A helical minibinder against the bacterial sporulation protein YlmC

The surface covered by the binder lay in the C-terminal part of YlmC, a protein with a PRC-barrel domain. It comprised short helices and the loop between them, with arginines flanking a patch of glycine, proline, leucine and tyrosine. All structures and outcomes described here were computed, and none was measured in the laboratory.

Target sequence: MTQPLDLPAEDVDFLISSHKVDGTPVRTRDGVALGAVSTFKIDRRTGQVTYVVLRIGGLLGIGQTFYPVPWSALTYDAENVGYVVSIDKRLLEGGPSFSGSTEPVFDRAYAGRVSSYYASVA

Starting binder: SRVEYLRKELKGAIQDFKNFVKRFQKDVRERKERGELTEEEEEEDRKIFRKISQIHLGEIARLMKELEEEEEEEEEEEEEEEEEQ

A model of the two together, with the target as the first chain:
């Protein structure tokens, strides 16, 4: 499978270094700031992003809540530099979440619960 | 074991639901104390609370059913093994 011959600059810059993902802005479809990416959870075997952990809320980095959200719910917006989440804010905030002091075990069972919740809200 | 896996999943699903309920009720209470809720907003909050609750409870019910079925299968296997011996 070959790439198109006339590649735009955004196709050349389609990758992100893992150390740059933290802090990437996340917005709703209406353009309202929601929060930022905290990290990607990558399947060690496949190299694919299983879900993305968003951080929402808090003041000066304190009191934030973390929400694992499926990769498929995020679309990169090059014009506004950041991700747009396709899921309604109230439904996202109703899903699995944790604080910095109450992290779950990030295992297959947890990933399954995240996947199941978002399959149900779709 | 499959049973142990399902028990772990069920506990996690119940905890996710409890966390949601706690956060939602706290948020509604705080907005009401600040005088920031109209009757229309309160009704919308009840609708979304019911919707999200139904999603969590449905997942819990599904896991409970799967766990019950796996426990029955293990009991049947034990009975068959005892009869063969």
């Amino acid at each position: 499978m070959t790439q198109p011959l006339d590649l735009p600059a955004e196709d050349v810059d389609f990758l992100i270094s893992s150390h740059k993902v933290d802090g990437t802005p996340v917005r709703t479809r209406d353009g309202v700031a929601l929060g930022a990416v905290s990290t990607f959870k990558i399947d060690r075997r496949t190299g694919q992003v299983t879900y993305v952990v968003l951080r929402i809320g808090g003041l000066l980095g304190i009191g934030q809540t973390f929400y694992p959200v499926p990769w498929s719910a995020l679309t990169y917006d090059a014009e506004n530099v950041g991700y747009v989440v396709s899921i309604d804010k109230r439904l996202l905030e109703g899903g699995p979440s944790f604080s910095g002091s109450t992290e779950p075990v990030f295992d297959r069972a947890y990933a399954g619960r995240v996947s199941s919740y978002y399959a149900s809200v779709a | 074991s499959r049973v142990e896996y399902l028990r772990k999943e069920l506990k996690g699903a119940i905890q996710d639901f409890k966390n949601f309920v706690k956060r939602f009720q706290k948020d509604v209470r705080e907005r009401k104390e600040r005088g920031e809720l109209t009757e229309e907003e309160e009704e919308e909050d009840r609708k979304i609370f019911r919707k999200i609750s139904q999603i969590h409870l449905g997942e819990i019910a599904r896991l409970m059913k799967e766990l019950e079925e796996e426990e029955e299968e293990e009991e049947e296997e034990e009975e068959e093994e005892e009869e063969e011996q």

On the binder's first helix, Asp16 paired with target Arg113 and Phe20 lay against target Gly94. On its second, Asp45 paired with target Arg90, while Ile48, Ile52 and Ile55 together covered target Leu91, Tyr117 and their neighbors. Each candidate was made from, and compared with, the best design so far, called the reference. All mutations were in the binder.

1. K8R was computed to be favorable and became part of the reference. Early in the first helix, Lys8 had formed a salt bridge with target Asp107, whereas arginine only grazed Asp107 and Val105. Binder Ile48 and His56 also lost some packing, so the contacts did not explain the gain.

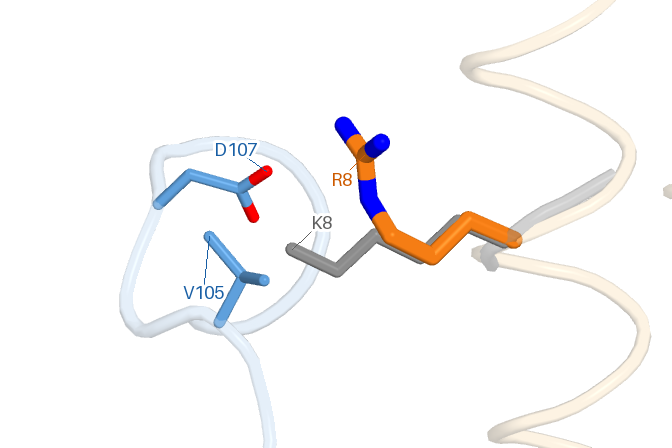
K8R near target Val105 and Asp107, with the old binder laid onto the new pose, the old side chain gray, the new one orange and target residues blue. In every panel, a dashed line is a polar contact in that particular model; the discussion ignores those that don't recur across predictions.

2. With A13M, predicted affinity fell sharply. This first-helix alanine had scarcely reached target Arg113, and methionine packed against it. The added bulk may have disturbed an arginine that also served as the partner of binder Asp16.

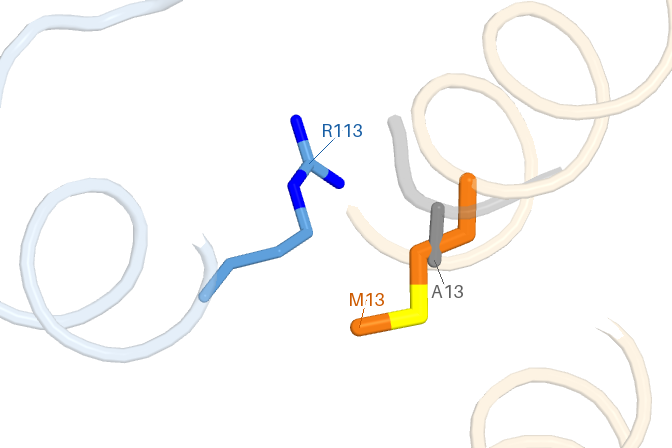
A13M beside target Arg113.

3. G12N gave a poorer predicted binder. Glycine and asparagine both made only glancing contact with target Arg113, leaving the cause unclear. As at the adjacent position on the first helix, there may have been little room for a larger residue.

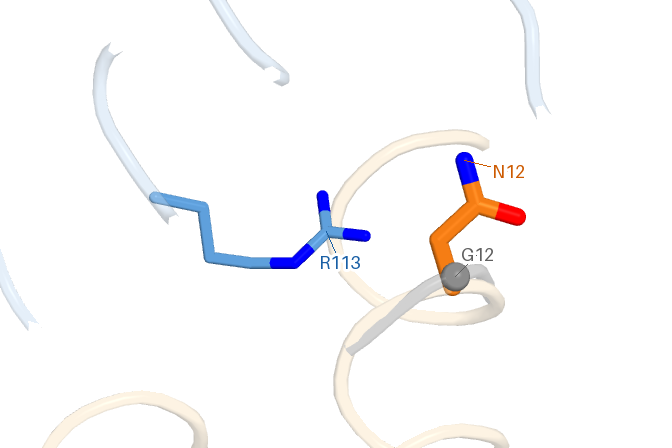
G12N beside target Arg113.

4. F20L was predicted to be very harmful. The phenylalanine ring had rested on target Gly94, and with leucine no reliable complex emerged. Glycine leaves its backbone exposed, and a broad, flat ring probably covered it better than a branched side chain could.

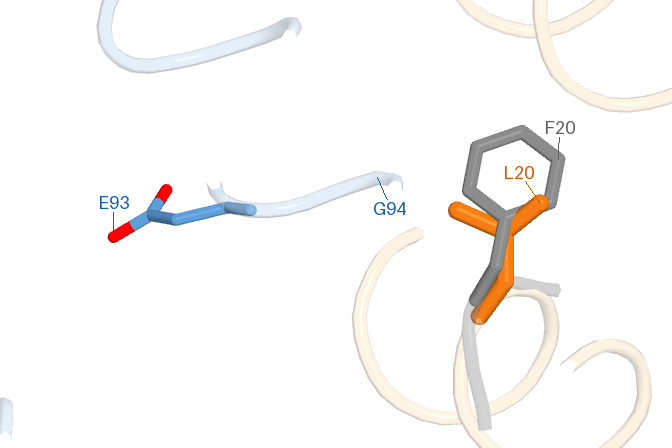
F20L with target Glu93 and Gly94.

5. D16G was computed to be strongly unfavorable. Asp16 had packed on target Pro96, hydrogen-bonded to the backbone of Ser97 and formed a salt bridge with Arg113. Glycine offered no side chain for any of this and may have loosened the first helix too; the binder's placement became uncertain.

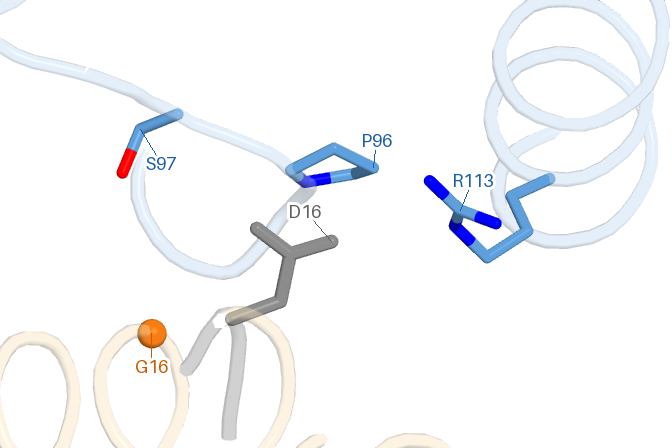
D16G with target Pro96, Ser97 and Arg113.

6. Predicted affinity fell with K51S. On the second helix, Lys51 had just brushed target Val121. Serine made no lasting contact, and binder Ile55 lost its packing on that valine, suggesting that the long lysine helped support this edge of the interface.

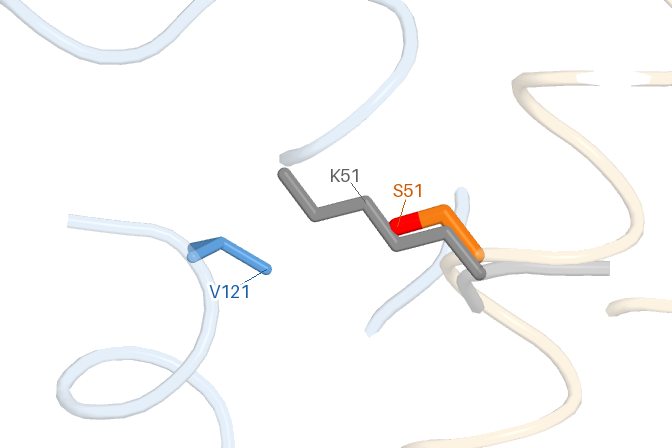
K51S near target Val121.

7. E59K was predicted to be harmful. Further along the second helix, Glu59 had packed against target Arg113, while lysine barely reached Arg113 and Ser116. A positive charge beside the arginine was a plausible liability.

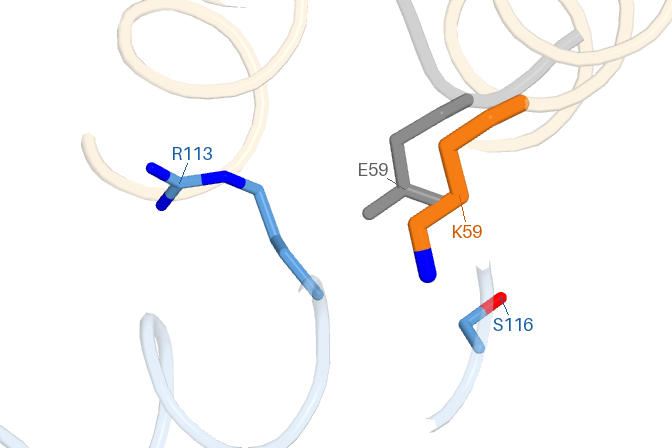
E59K with target Arg113 and Ser116.

8. F20I+F24I produced a much poorer predicted binder. Ile20 still lay on target Gly94, but Ile24, a turn further along the first helix, lost the contact that Phe24 had made with target Arg90. Binder Glu9 and Asp16 also came away from target Ala109 and Pro96, although Ile48 regained Leu91. Removing both rings may have shifted the helix, but their separate effects were unresolved.

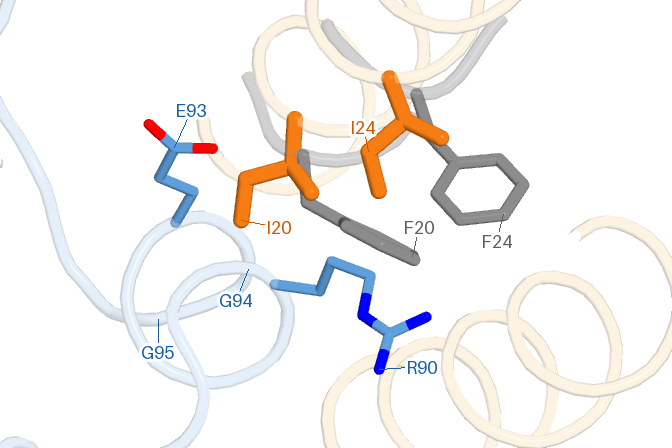
F20I+F24I with target Arg90, Glu93, Gly94 and Gly95.

9. H56I caused a large fall in predicted affinity. From the second helix, His56 had hydrogen-bonded to the backbone of target Gly94. Isoleucine cannot form that side-chain bond, and no dependable pose was found, which pointed to the histidine as a polar anchor.

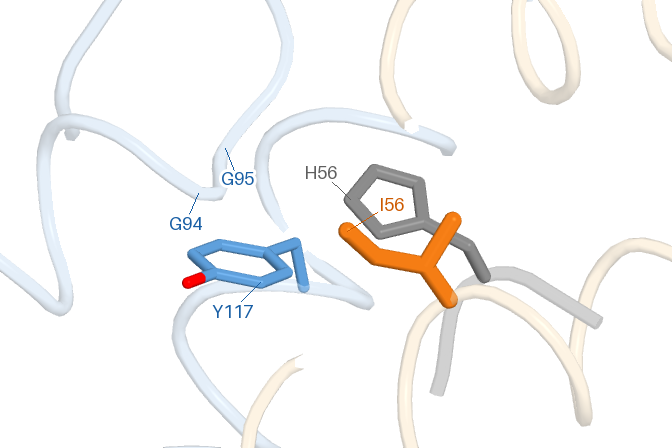
H56I with target Gly94, Gly95 and Tyr117.

10. Y5E was predicted to be helpful and joined K8R in the reference. Near the binder's N-terminus, Tyr5 had packed on target Ala109, whereas glutamate had no persistent partner. Losing a contact did not account for the gain, though a negative charge may have suited the start of the helix or the nearby target arginines.

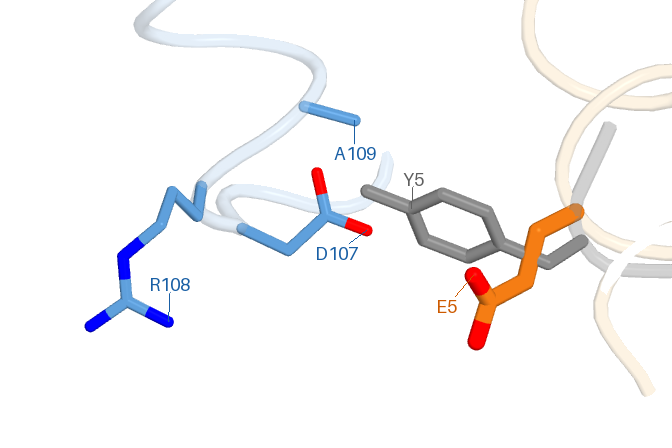
Y5E near target Asp107, Arg108 and Ala109.

11. H56N+E59D was computed to be highly unfavorable. His56 had bonded to the target's Gly94 backbone, and Glu59 had lightly touched Arg113 and Ser116. With both second-helix side chains shortened, the complex could not be modelled with confidence. Asparagine may have lacked histidine's reach, but the aspartate could also have contributed.

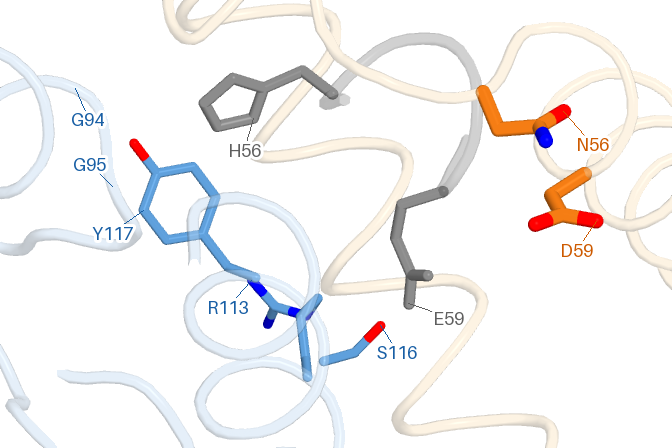
H56N+E59D, laid onto the earlier design's pose, with target Gly94, Gly95, Arg113, Ser116 and Tyr117.

12. R29A was predicted to be harmless but brought no benefit, and the reference stayed as it was. Neither arginine nor alanine at this first-helix position engaged the target, consistent with a site outside the interface.

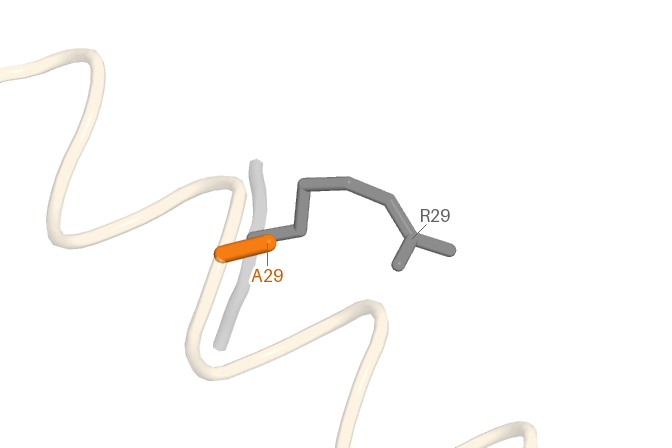
R29A, with no target residue close enough to be drawn.

13. D27E left predicted affinity about the same and was not kept. Asp27, on the first helix, had formed a salt bridge with target Arg90. The longer glutamate instead sat near the like charge of target Glu93, while binder Arg8 gained packing on Val105. Either these changes offset each other or the bridge had mattered little.

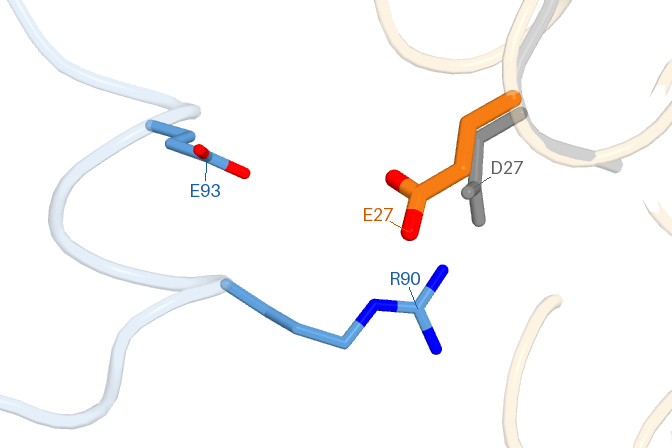
D27E with target Arg90 and Glu93.

14. D16H made a far poorer predicted binder. The aspartate had engaged target Pro96, Ser97 and Arg113, and histidine, like glycine before it, yielded no trustworthy pose. That both a smaller and a larger replacement fared badly suggested a need for the compact carboxylate itself.

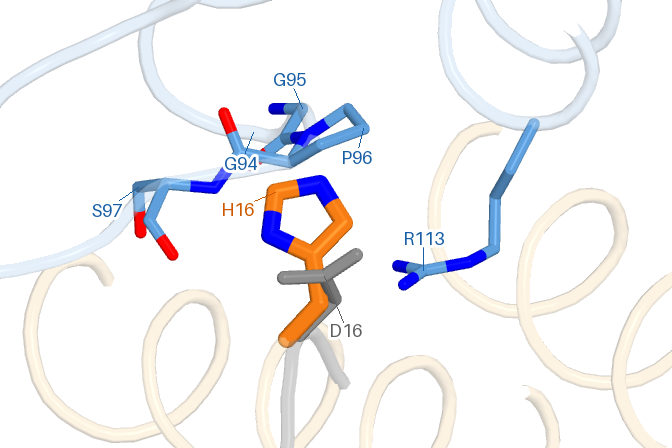
D16H, laid onto the earlier design's pose, with target Gly94, Gly95, Pro96, Ser97 and Arg113.

15. With R23N+E59I, predicted affinity rose, and both mutations entered the reference. On the first helix, Arg23 had packed on target Tyr67 and hydrogen-bonded to Tyr67, Ser97 and the Glu93 backbone; asparagine merely grazed Ser97. On the second, Ile59 packed on target Ser116 and Tyr117, where glutamate had only skimmed Arg113 and Ser116. Binder Glu9, Ile48 and His56 gained packing on target Arg113, Leu91 and Tyr117, respectively, while Asp16 lost its bond to Ser97. Better nonpolar coverage may have outweighed the lost hydrogen bonds, but neither mutation was tested alone.

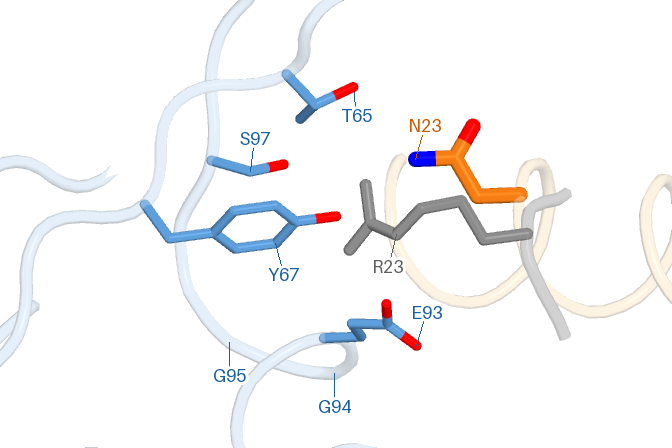
R23N with target Thr65, Tyr67, Glu93, Gly94, Gly95 and Ser97.

16. F20I was computed to be unfavorable and was dropped. Isoleucine kept the contact with target Gly94, but binder Ile48 and Ile52 both lost their packing on target Leu91. A repulsive approach between binder Arg31 and target Arg90 disappeared, evidently without compensating. The phenylalanine ring may therefore have helped seat the second helix as well as cover the glycine.

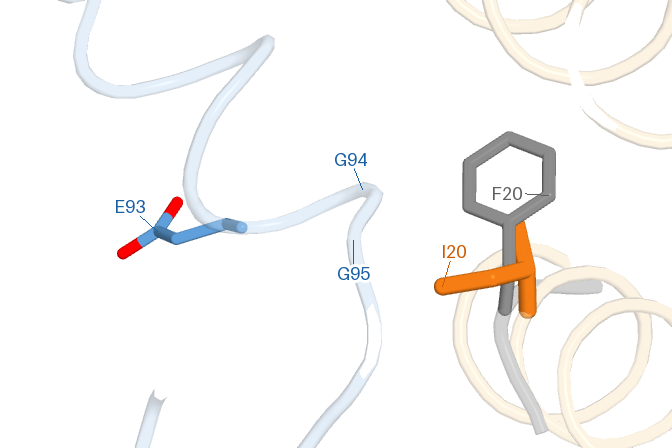
F20I with target Glu93, Gly94 and Gly95.

The best design overall was candidate 15, carrying Y5E+K8R+R23N+E59I. It was a far better predicted binder than the start, and its interface was modelled with confidence.

Final binder: SRVEELRRELKGAIQDFKNFVKNFQKDVRERKERGELTEEEEEEDRKIFRKISQIHLGIIARLMKELEEEEEEEEEEEEEEEEEQ

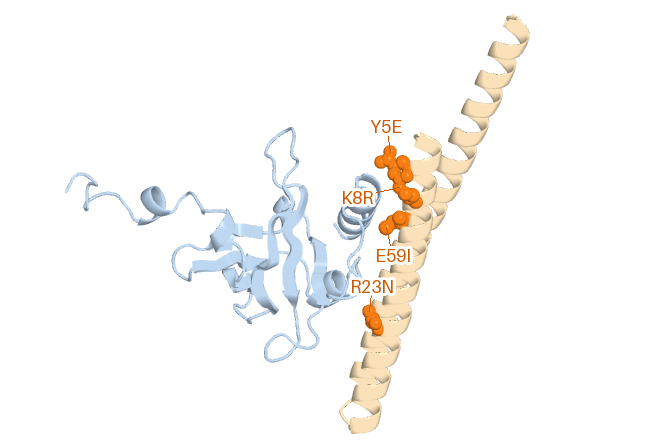
The whole final complex, with the target pale blue, the binder pale orange and side chains that differ from the start as orange spheres.

For this target, the predictions favored a binder that held Gly94 and the adjoining loop with an aromatic ring at position 20, a hydrogen-bonding histidine at 56 and an aspartate at 16 paired with target Arg113. Beside these, isoleucines at 48, 52 and 55 and the long Lys51 covered the target surface from Leu91 to Val121, though the isoleucines were never varied. Isoleucine at 59 extended that packing over target Ser116 and Tyr117, and was favored in combination with asparagine at 23. At the rim, the models preferred glutamate at 5 and arginine at 8, which in the final complex paired with target Asp107, while the untested Asp45 kept its bridge to Arg90.

The predictions argued against enlarging binder positions 12 and 13, shortening Lys51, placing a positive charge at 59, exchanging the rings at 20 and 24 for aliphatic side chains, or replacing Asp16 or His56.